The surface this antibody Fv covers is a patchwork of helices, strands and loops, with charged and hydrophobic side chains lying side by side. It belongs to a glutaredoxin-like protein from jawed vertebrates.

The target sequence: MLWLQGNSMPLARSAFGLFLRNCSASKTTLPVLTLFTKDPCPLCDEAKEVLKPYKNRFILQEVNITLPENSVWYERYKFDIPVFHLNGQFLMMHRVNTSKLEKQLLKLEQQSTGG

The starting design: VH: EVQLVESGGGLVQPGGSLRLSCAASGFYLAYIQMNWVRQAPGKGLEWVGEIETEDPEVTTHYAESVKGRFTISRDDSKNSLYLQMNSLKTEDTAVYYCARLVGGGYSGDDHHGAKIPWGQGTTVTVSS VL: DIVMTQTPLSLSVTPGQPASISCKSSQSLVDDDGYNGLNWVLQKPGQSPQRLIYEASNRDSGVPDRFSGSGSGTDFTLKISRVEAEDVGVYYCMQILELTTFGQGTKLEIK

The two are predicted to dock like this:
Amino acid sequence: MLWLQGNSMPLARSAFGLFLRNCSASKTTLPVLTLFTKDPCPLCDEAKEVLKPYKNRFILQEVNITLPENSVWYERYKFDIPVFHLNGQFLMMHRVNTSKLEKQLLKLEQQSTGG
Amino acid sequence: EVQLVESGGGLVQPGGSLRLSCAASGFYLAYIQMNWVRQAPGKGLEWVGEIETEDPEVTTHYAESVKGRFTISRDDSKNSLYLQMNSLKTEDTAVYYCARLVGGGYSGDDHHGAKIPWGQGTTVTVSS
Amino acid sequence: DIVMTQTPLSLSVTPGQPASISCKSSQSLVDDDGYNGLNWVLQKPGQSPQRLIYEASNRDSGVPDRFSGSGSGTDFTLKISRVEAEDVGVYYCMQILELTTFGQGTKLEIK
């Protein structure tokens, strides 16, 4: 956590906390993680278990692709669920990739604090 | 009836250019990590490159042997993948396949997933 | 890049006998989420390559149960319990954990 070692703000904790206070006007809005799923979907259930440690870092929205109103998503994702979008943009499919999720969550959280 | 069909191969002189196409049917190509793989005559499989979506951006990666010469692109409206090959060399002579290498075809307890078969490939010959 | 090493490179088998192909990777193919990036691909004579096994041990649809994949970390094995004439071709291990790489291939022939 010392990416700031040469840049005067490695911590990290104190420097980071300062940025949060100074840039926190919109910092409480969590990103929306959308899970495209069906019933039943054991792989989707497994994915939600993997997501539990991250629950406080996003709002989970589930979209059942088999419902009539979701036919566009059914045609697009019927072979690939579980599929995840973050803030409406594609993130990952088939399984949770925690490295990719962490990277994108940190990017959004840093944009909120470093903006 | 899921399939990938490559086209655009042919005979080209060293230093020339060629554009390969890959048409997908039966599934949506958007957001899927797609790959080009080639096979020189009598040789094994060699990965050429990939295209993936990290919305809003598209990311490409290439084998060192083709970096700077080949460009992968995708047209979602045509459900098609492309390989632009420039500055071709004789060692680029191969059958070129587009392929979905990651995922595809299953959830763990159902039979809805069909694997996405590799296409038949398109032959590129780089020769004087 | 992750280097994939197959042995043997050629295998001649009497019909009905077992066959075994080894694949070793230069680094672990299992990530922090437990995902196994090892696949097996078969290219039959005159045909395009097609995936046979994904995530080390799962057979793709239509693959006979005489095929089994095993292994974790860096050491993987594809076994055919009873080789049949239709099994001839070149078998590749392939990793997709990072930028895709293939083993050299193992040519399976019937004796």

Nothing here is measured in an assay; the structures and the effects on binding all come from a model. HC and LC mark the binder's heavy and light chains, each numbered sequentially rather than by an antibody scheme. Every design is built on and compared with the best so far, which we call the template.

What does HC S107F, replacing a CDR-H3 serine that rests against target L43, do to recognition of the target? Predicted recognition looks essentially the same. The phenylalanine finds no lasting partner, which suggests the serine's contact is worth little. The template keeps serine.

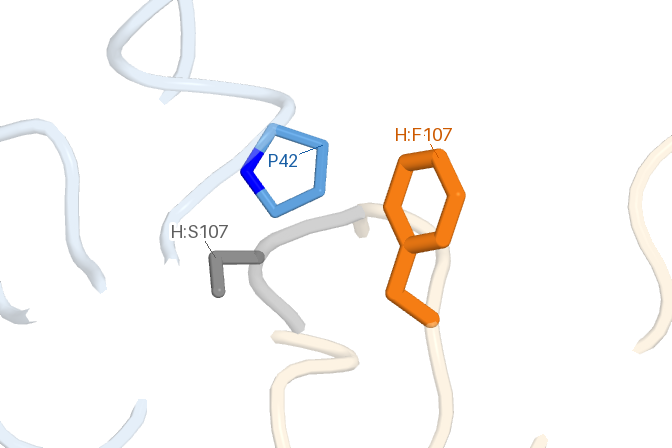
HC S107F near target P42, with the old binder laid onto the new pose, the old side chain gray, the new one orange and the target's residues blue. These views use one predicted model apiece and draw its polar contacts as dashes; the text counts only contacts that most of the models share.

LC Y35, in CDR-L1, lies against target R95. Does LC Y35E improve or worsen binding? It worsens it, in the prediction. An acid near arginine sounds attractive, but the model cannot place this design with confidence, so any explanation is tentative. Perhaps the arginine favors the flat face of a ring. Tyrosine stays.

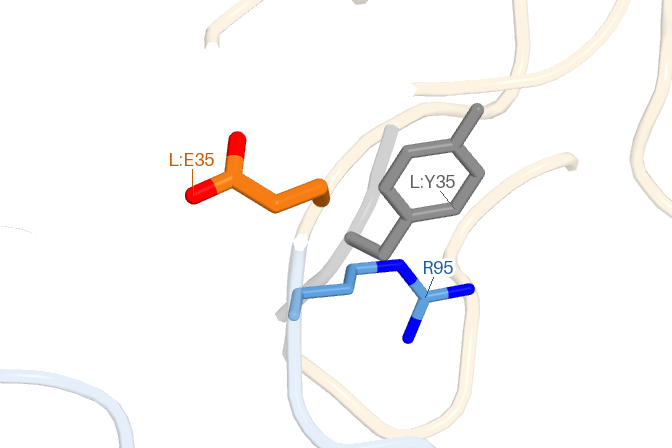
LC Y35E and target R95, with the variant laid onto the earlier design's pose.

HC Y106, in CDR-H3, only grazes target L43 and I81. Does HC Y106M weaken or strengthen the grip? Neither; the modelled grip is about the same. Methionine makes no consistent contact, and the ring seems to contribute little in this template, which is unchanged.

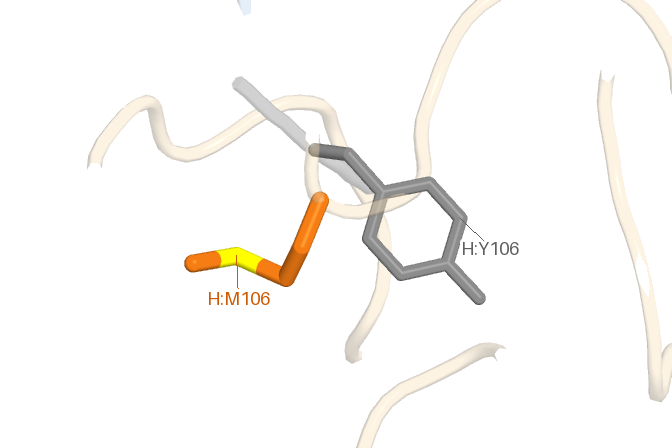
HC Y106M, with no target residue close enough to be drawn.

Would HC G26T, replacing a CDR-H1 glycine that brushes target F79, damage the interface? No, binding is expected to hold. The binder shifts, and threonine brushes target E75 instead. One marginal contact apparently substitutes for another, and we keep glycine.

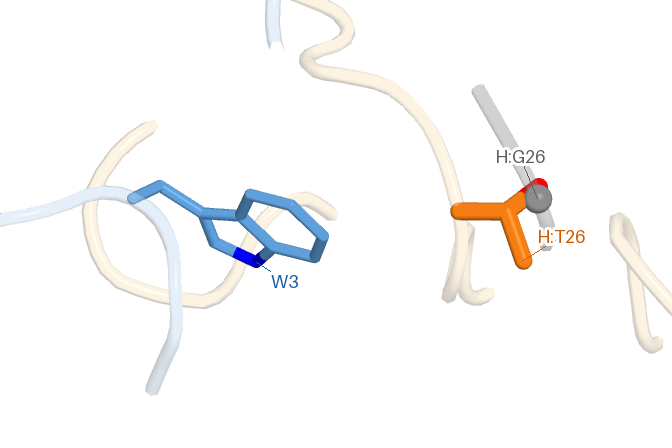
HC G26T, shown with target W3.

HC G105, in CDR-H3, has no regular partner on the target. What does HC G105L do to binding? It leaves predicted binding about where it was. In a shifted pose, leucine meets target F79, and HC Y106 forms a backbone-to-backbone hydrogen bond with that same residue. However, HC D55 loses its hydrogen bond to the backbone of target F90. The gains and the loss may cancel, and the template stands.

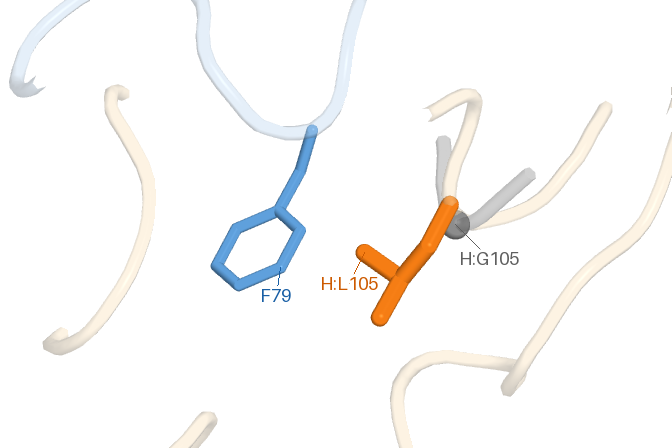
HC G105L, shown with target F79.

Next door, HC G104 lightly touches target D80 and H94. Does HC G104I leave binding intact? Yes, and it improves predicted binding greatly. The binder moves, isoleucine nestles against target L43, H94 and R95, and HC K115 comes to lie on target F79. A branched hydrophobic side chain probably fills space between helix and loop that glycine leaves empty. This design becomes the template.

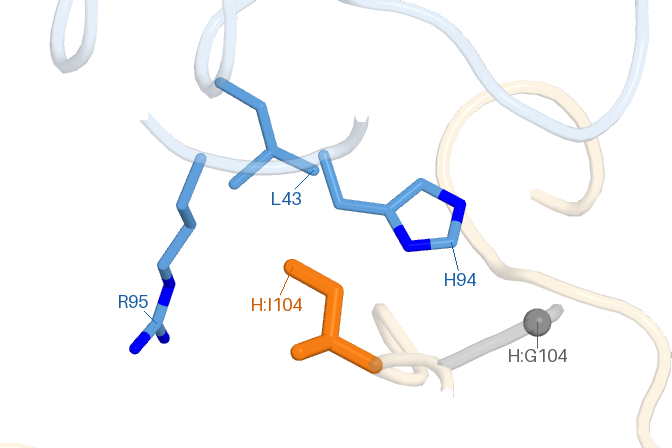
HC G104I with target L43, H94 and R95, the old binder laid onto the new pose.

HC P56, in CDR-H2, now just reaches target Q89. How does HC P56F affect recognition? Computed recognition improves. The ring lies across the target's strand residues L86, Q89, F90 and L91, and meets Q104 on a helix. Neighboring HC D55 gains packing and a salt bridge with target K103, plus a hydrogen bond to Q104. The large ring plausibly buries surface that proline cannot reach, while helping to position the aspartate. HC F56 joins HC I104 in the template.

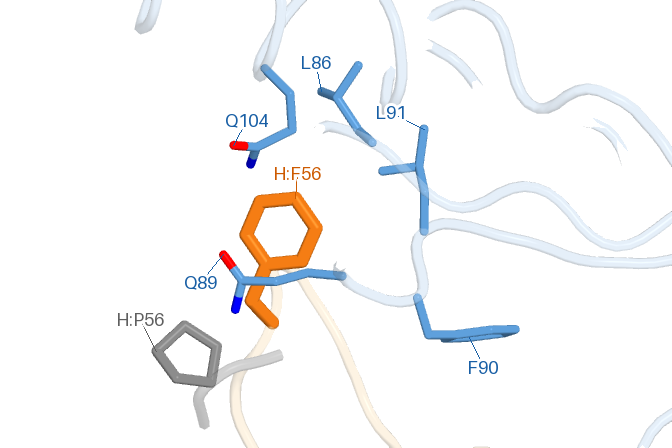
HC P56F with target L86, Q89, F90, L91 and Q104, the old binder laid onto the new pose.

HC Y28, in CDR-H1, leans on target R76. Can you tell whether HC Y28Q makes binding better or worse? Neither; the prediction is neutral. Glutamine leans on the same arginine, so this contact does not seem to require a ring. The template retains tyrosine.

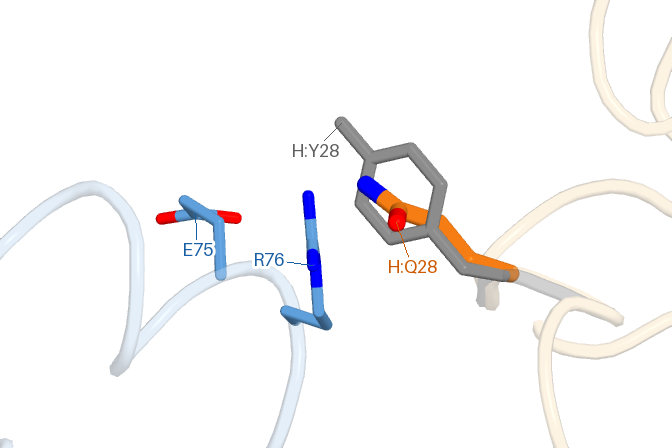
HC Y28Q, shown with target E75 and R76.

Return to LC Y35, still lying against target R95. Does LC Y35R tighten or loosen the grip? It loosens the predicted grip severely. The new arginine forms a salt bridge with target E46 but brings its positive charge close to target R95. The pose changes, and HC I104 loses its packing on target L43, H94 and R95. New contacts appear, with HC F27 against target F79 and hydrogen bonds from HC R100 to target H94 and from the HC I104 backbone to target R95, but repulsion and lost packing probably outweigh them. Since both charges fare worse here, the neutral ring itself seems to matter, and it stays.

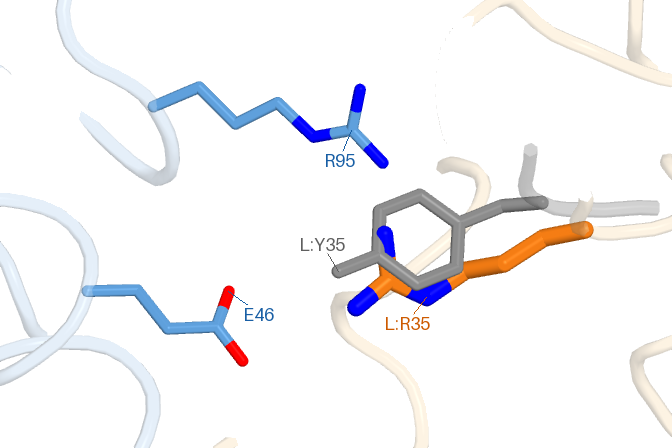
LC Y35R with target E46 and R95, the old binder laid onto the new pose.

HC R100, in CDR-H3, forms a salt bridge with target D80. Does HC R100F harm the interface? Yes, binding is expected to suffer. Phenylalanine settles against target H94, and HC I32 against M93, but the salt bridge is gone. HC F56 also parts from target L86, and HC I104 from L43. The new packing seems a poor substitute for the charge pair, so arginine remains.

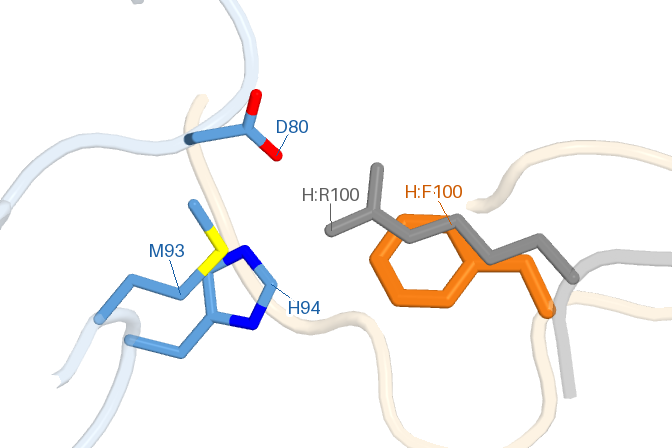
HC R100F, shown with target D80, M93 and H94.

LC E55, in CDR-L2, pairs its charge with target R95. What happens to binding with LC E55D? Modelled binding is impaired. The salt bridge survives, but the binder repositions. HC I104 loses its packing with target R95, HC F56 with L86, and HC K115 with F79. In exchange, HC I32 meets target M93, the HC Y106 backbone hydrogen-bonds to that of F79, and LC D32 hydrogen-bonds to S99. Aspartate is one carbon shorter, so keeping the bridge may pull the binder out of a better fit. We keep glutamate.

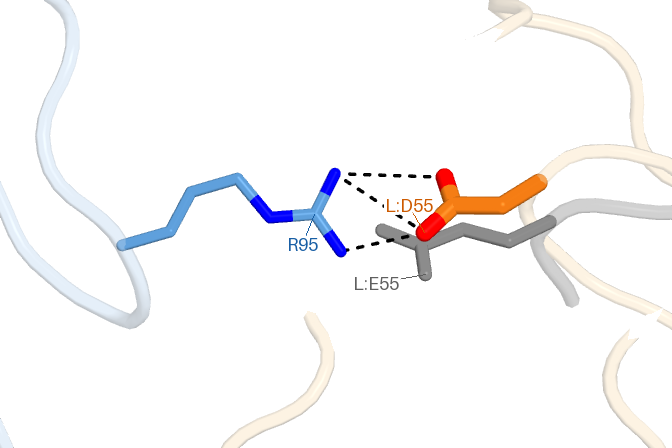
LC E55D, shown with target R95.

HC T53, in CDR-H2, sits against target F90. Does binding survive HC T53I? Yes, essentially untouched in the model. Isoleucine keeps that contact, although HC D55 no longer packs against target K103, nor HC I104 against R95. Either branched side chain seems adequate here, and threonine stays in the template.

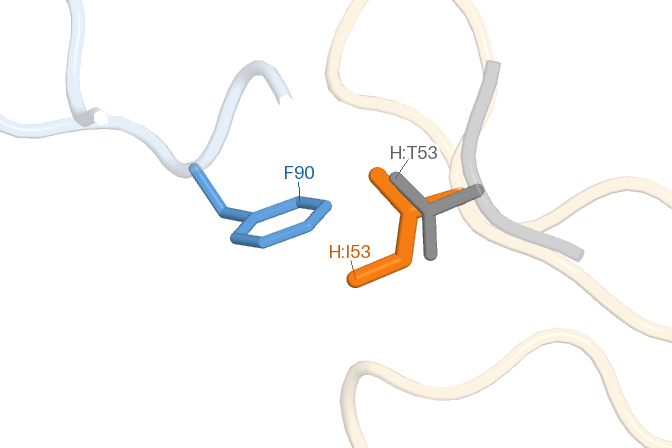
HC T53I, shown with target F90.

HC G103, in CDR-H3, skims target H94. How well does the binder recognize the target after HC G103E? Predicted recognition suffers. Glutamate still only skims the histidine. HC R100 gains a hydrogen bond to target H94, but HC I104 comes away from L43 and HC K115 from F79. Glycine's small size or flexibility may let the loop seat properly, and the template keeps it.

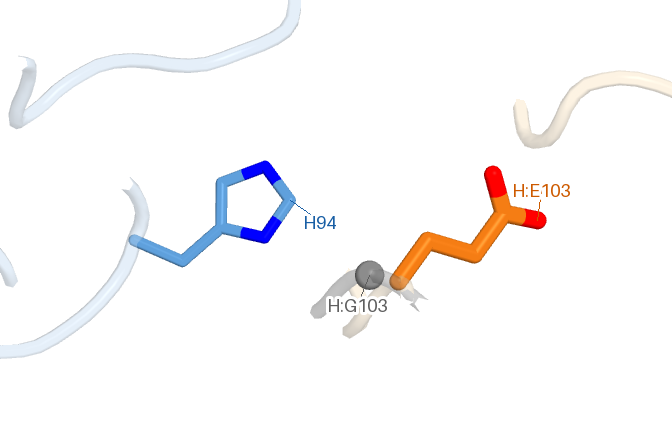
HC G103E, shown with target H94.

Consider again LC E55 and its salt bridge to target R95. Does LC E55T strengthen or weaken the grip? It weakens the computed grip greatly. Threonine has no stable contact with the target. HC I104 loses target L43, HC K115 loses F79, and LC D33 loses its hydrogen bond to the backbone of T98. Taken with the aspartate design, this suggests that the position needs both negative charge and reach. The replacement is dropped.

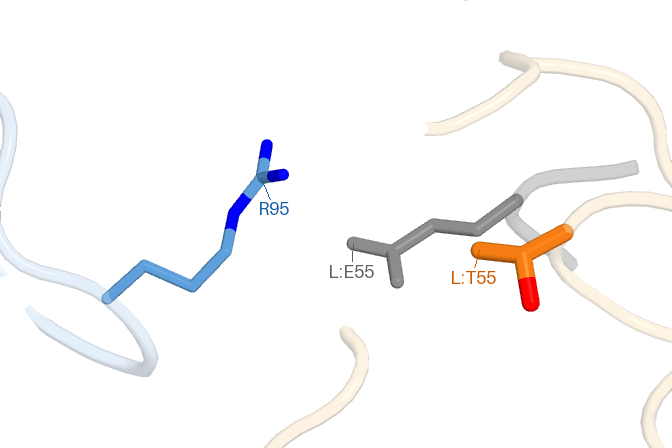
LC E55T, shown with target R95.

The best design overall carries HC G104I and HC P56F. It is predicted to bind far better than the start, and its interface is modelled with confidence.

Its sequence: VH: EVQLVESGGGLVQPGGSLRLSCAASGFYLAYIQMNWVRQAPGKGLEWVGEIETEDFEVTTHYAESVKGRFTISRDDSKNSLYLQMNSLKTEDTAVYYCARLVGIGYSGDDHHGAKIPWGQGTTVTVSS VL: DIVMTQTPLSLSVTPGQPASISCKSSQSLVDDDGYNGLNWVLQKPGQSPQRLIYEASNRDSGVPDRFSGSGSGTDFTLKISRVEAEDVGVYYCMQILELTTFGQGTKLEIK

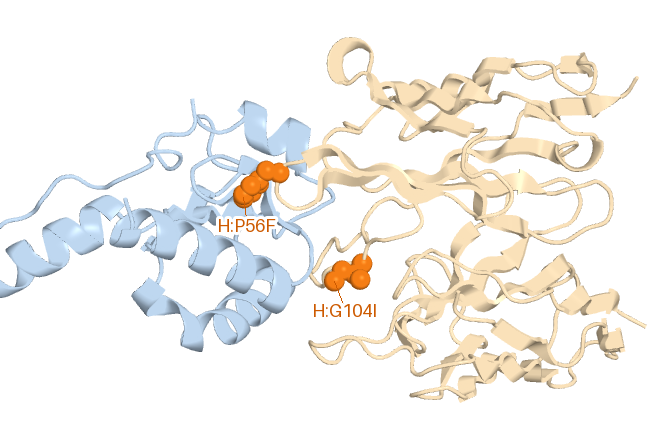
The whole final complex, with the target pale blue, the binder pale orange, and the side chains of HC I104 and HC F56 as orange spheres.

So what does this target want from a binder? The predictions favor hydrophobic bulk in two places: a branched side chain at HC 104, against target L43, H94 and R95, and an aromatic ring at HC 56, across the strand surface around target F90. They also favor matched charges, with arginine at HC 100 for target D80 and a full-length glutamate at LC 55 for target R95, which has the tyrosine at LC 35 alongside it. HC D55 and LC D33 add polar contacts around target K103 and T98 respectively, though no design tests them directly.

The replacements tried at HC 26, 28, 53, 105, 106 and 107 make little predicted difference. What the predictions discourage is disturbing the fit around target D80, H94 and R95: putting a charge at LC 35, shortening or removing the acid at LC 55, trading HC R100 for a ring, or putting glutamate in place of HC G103.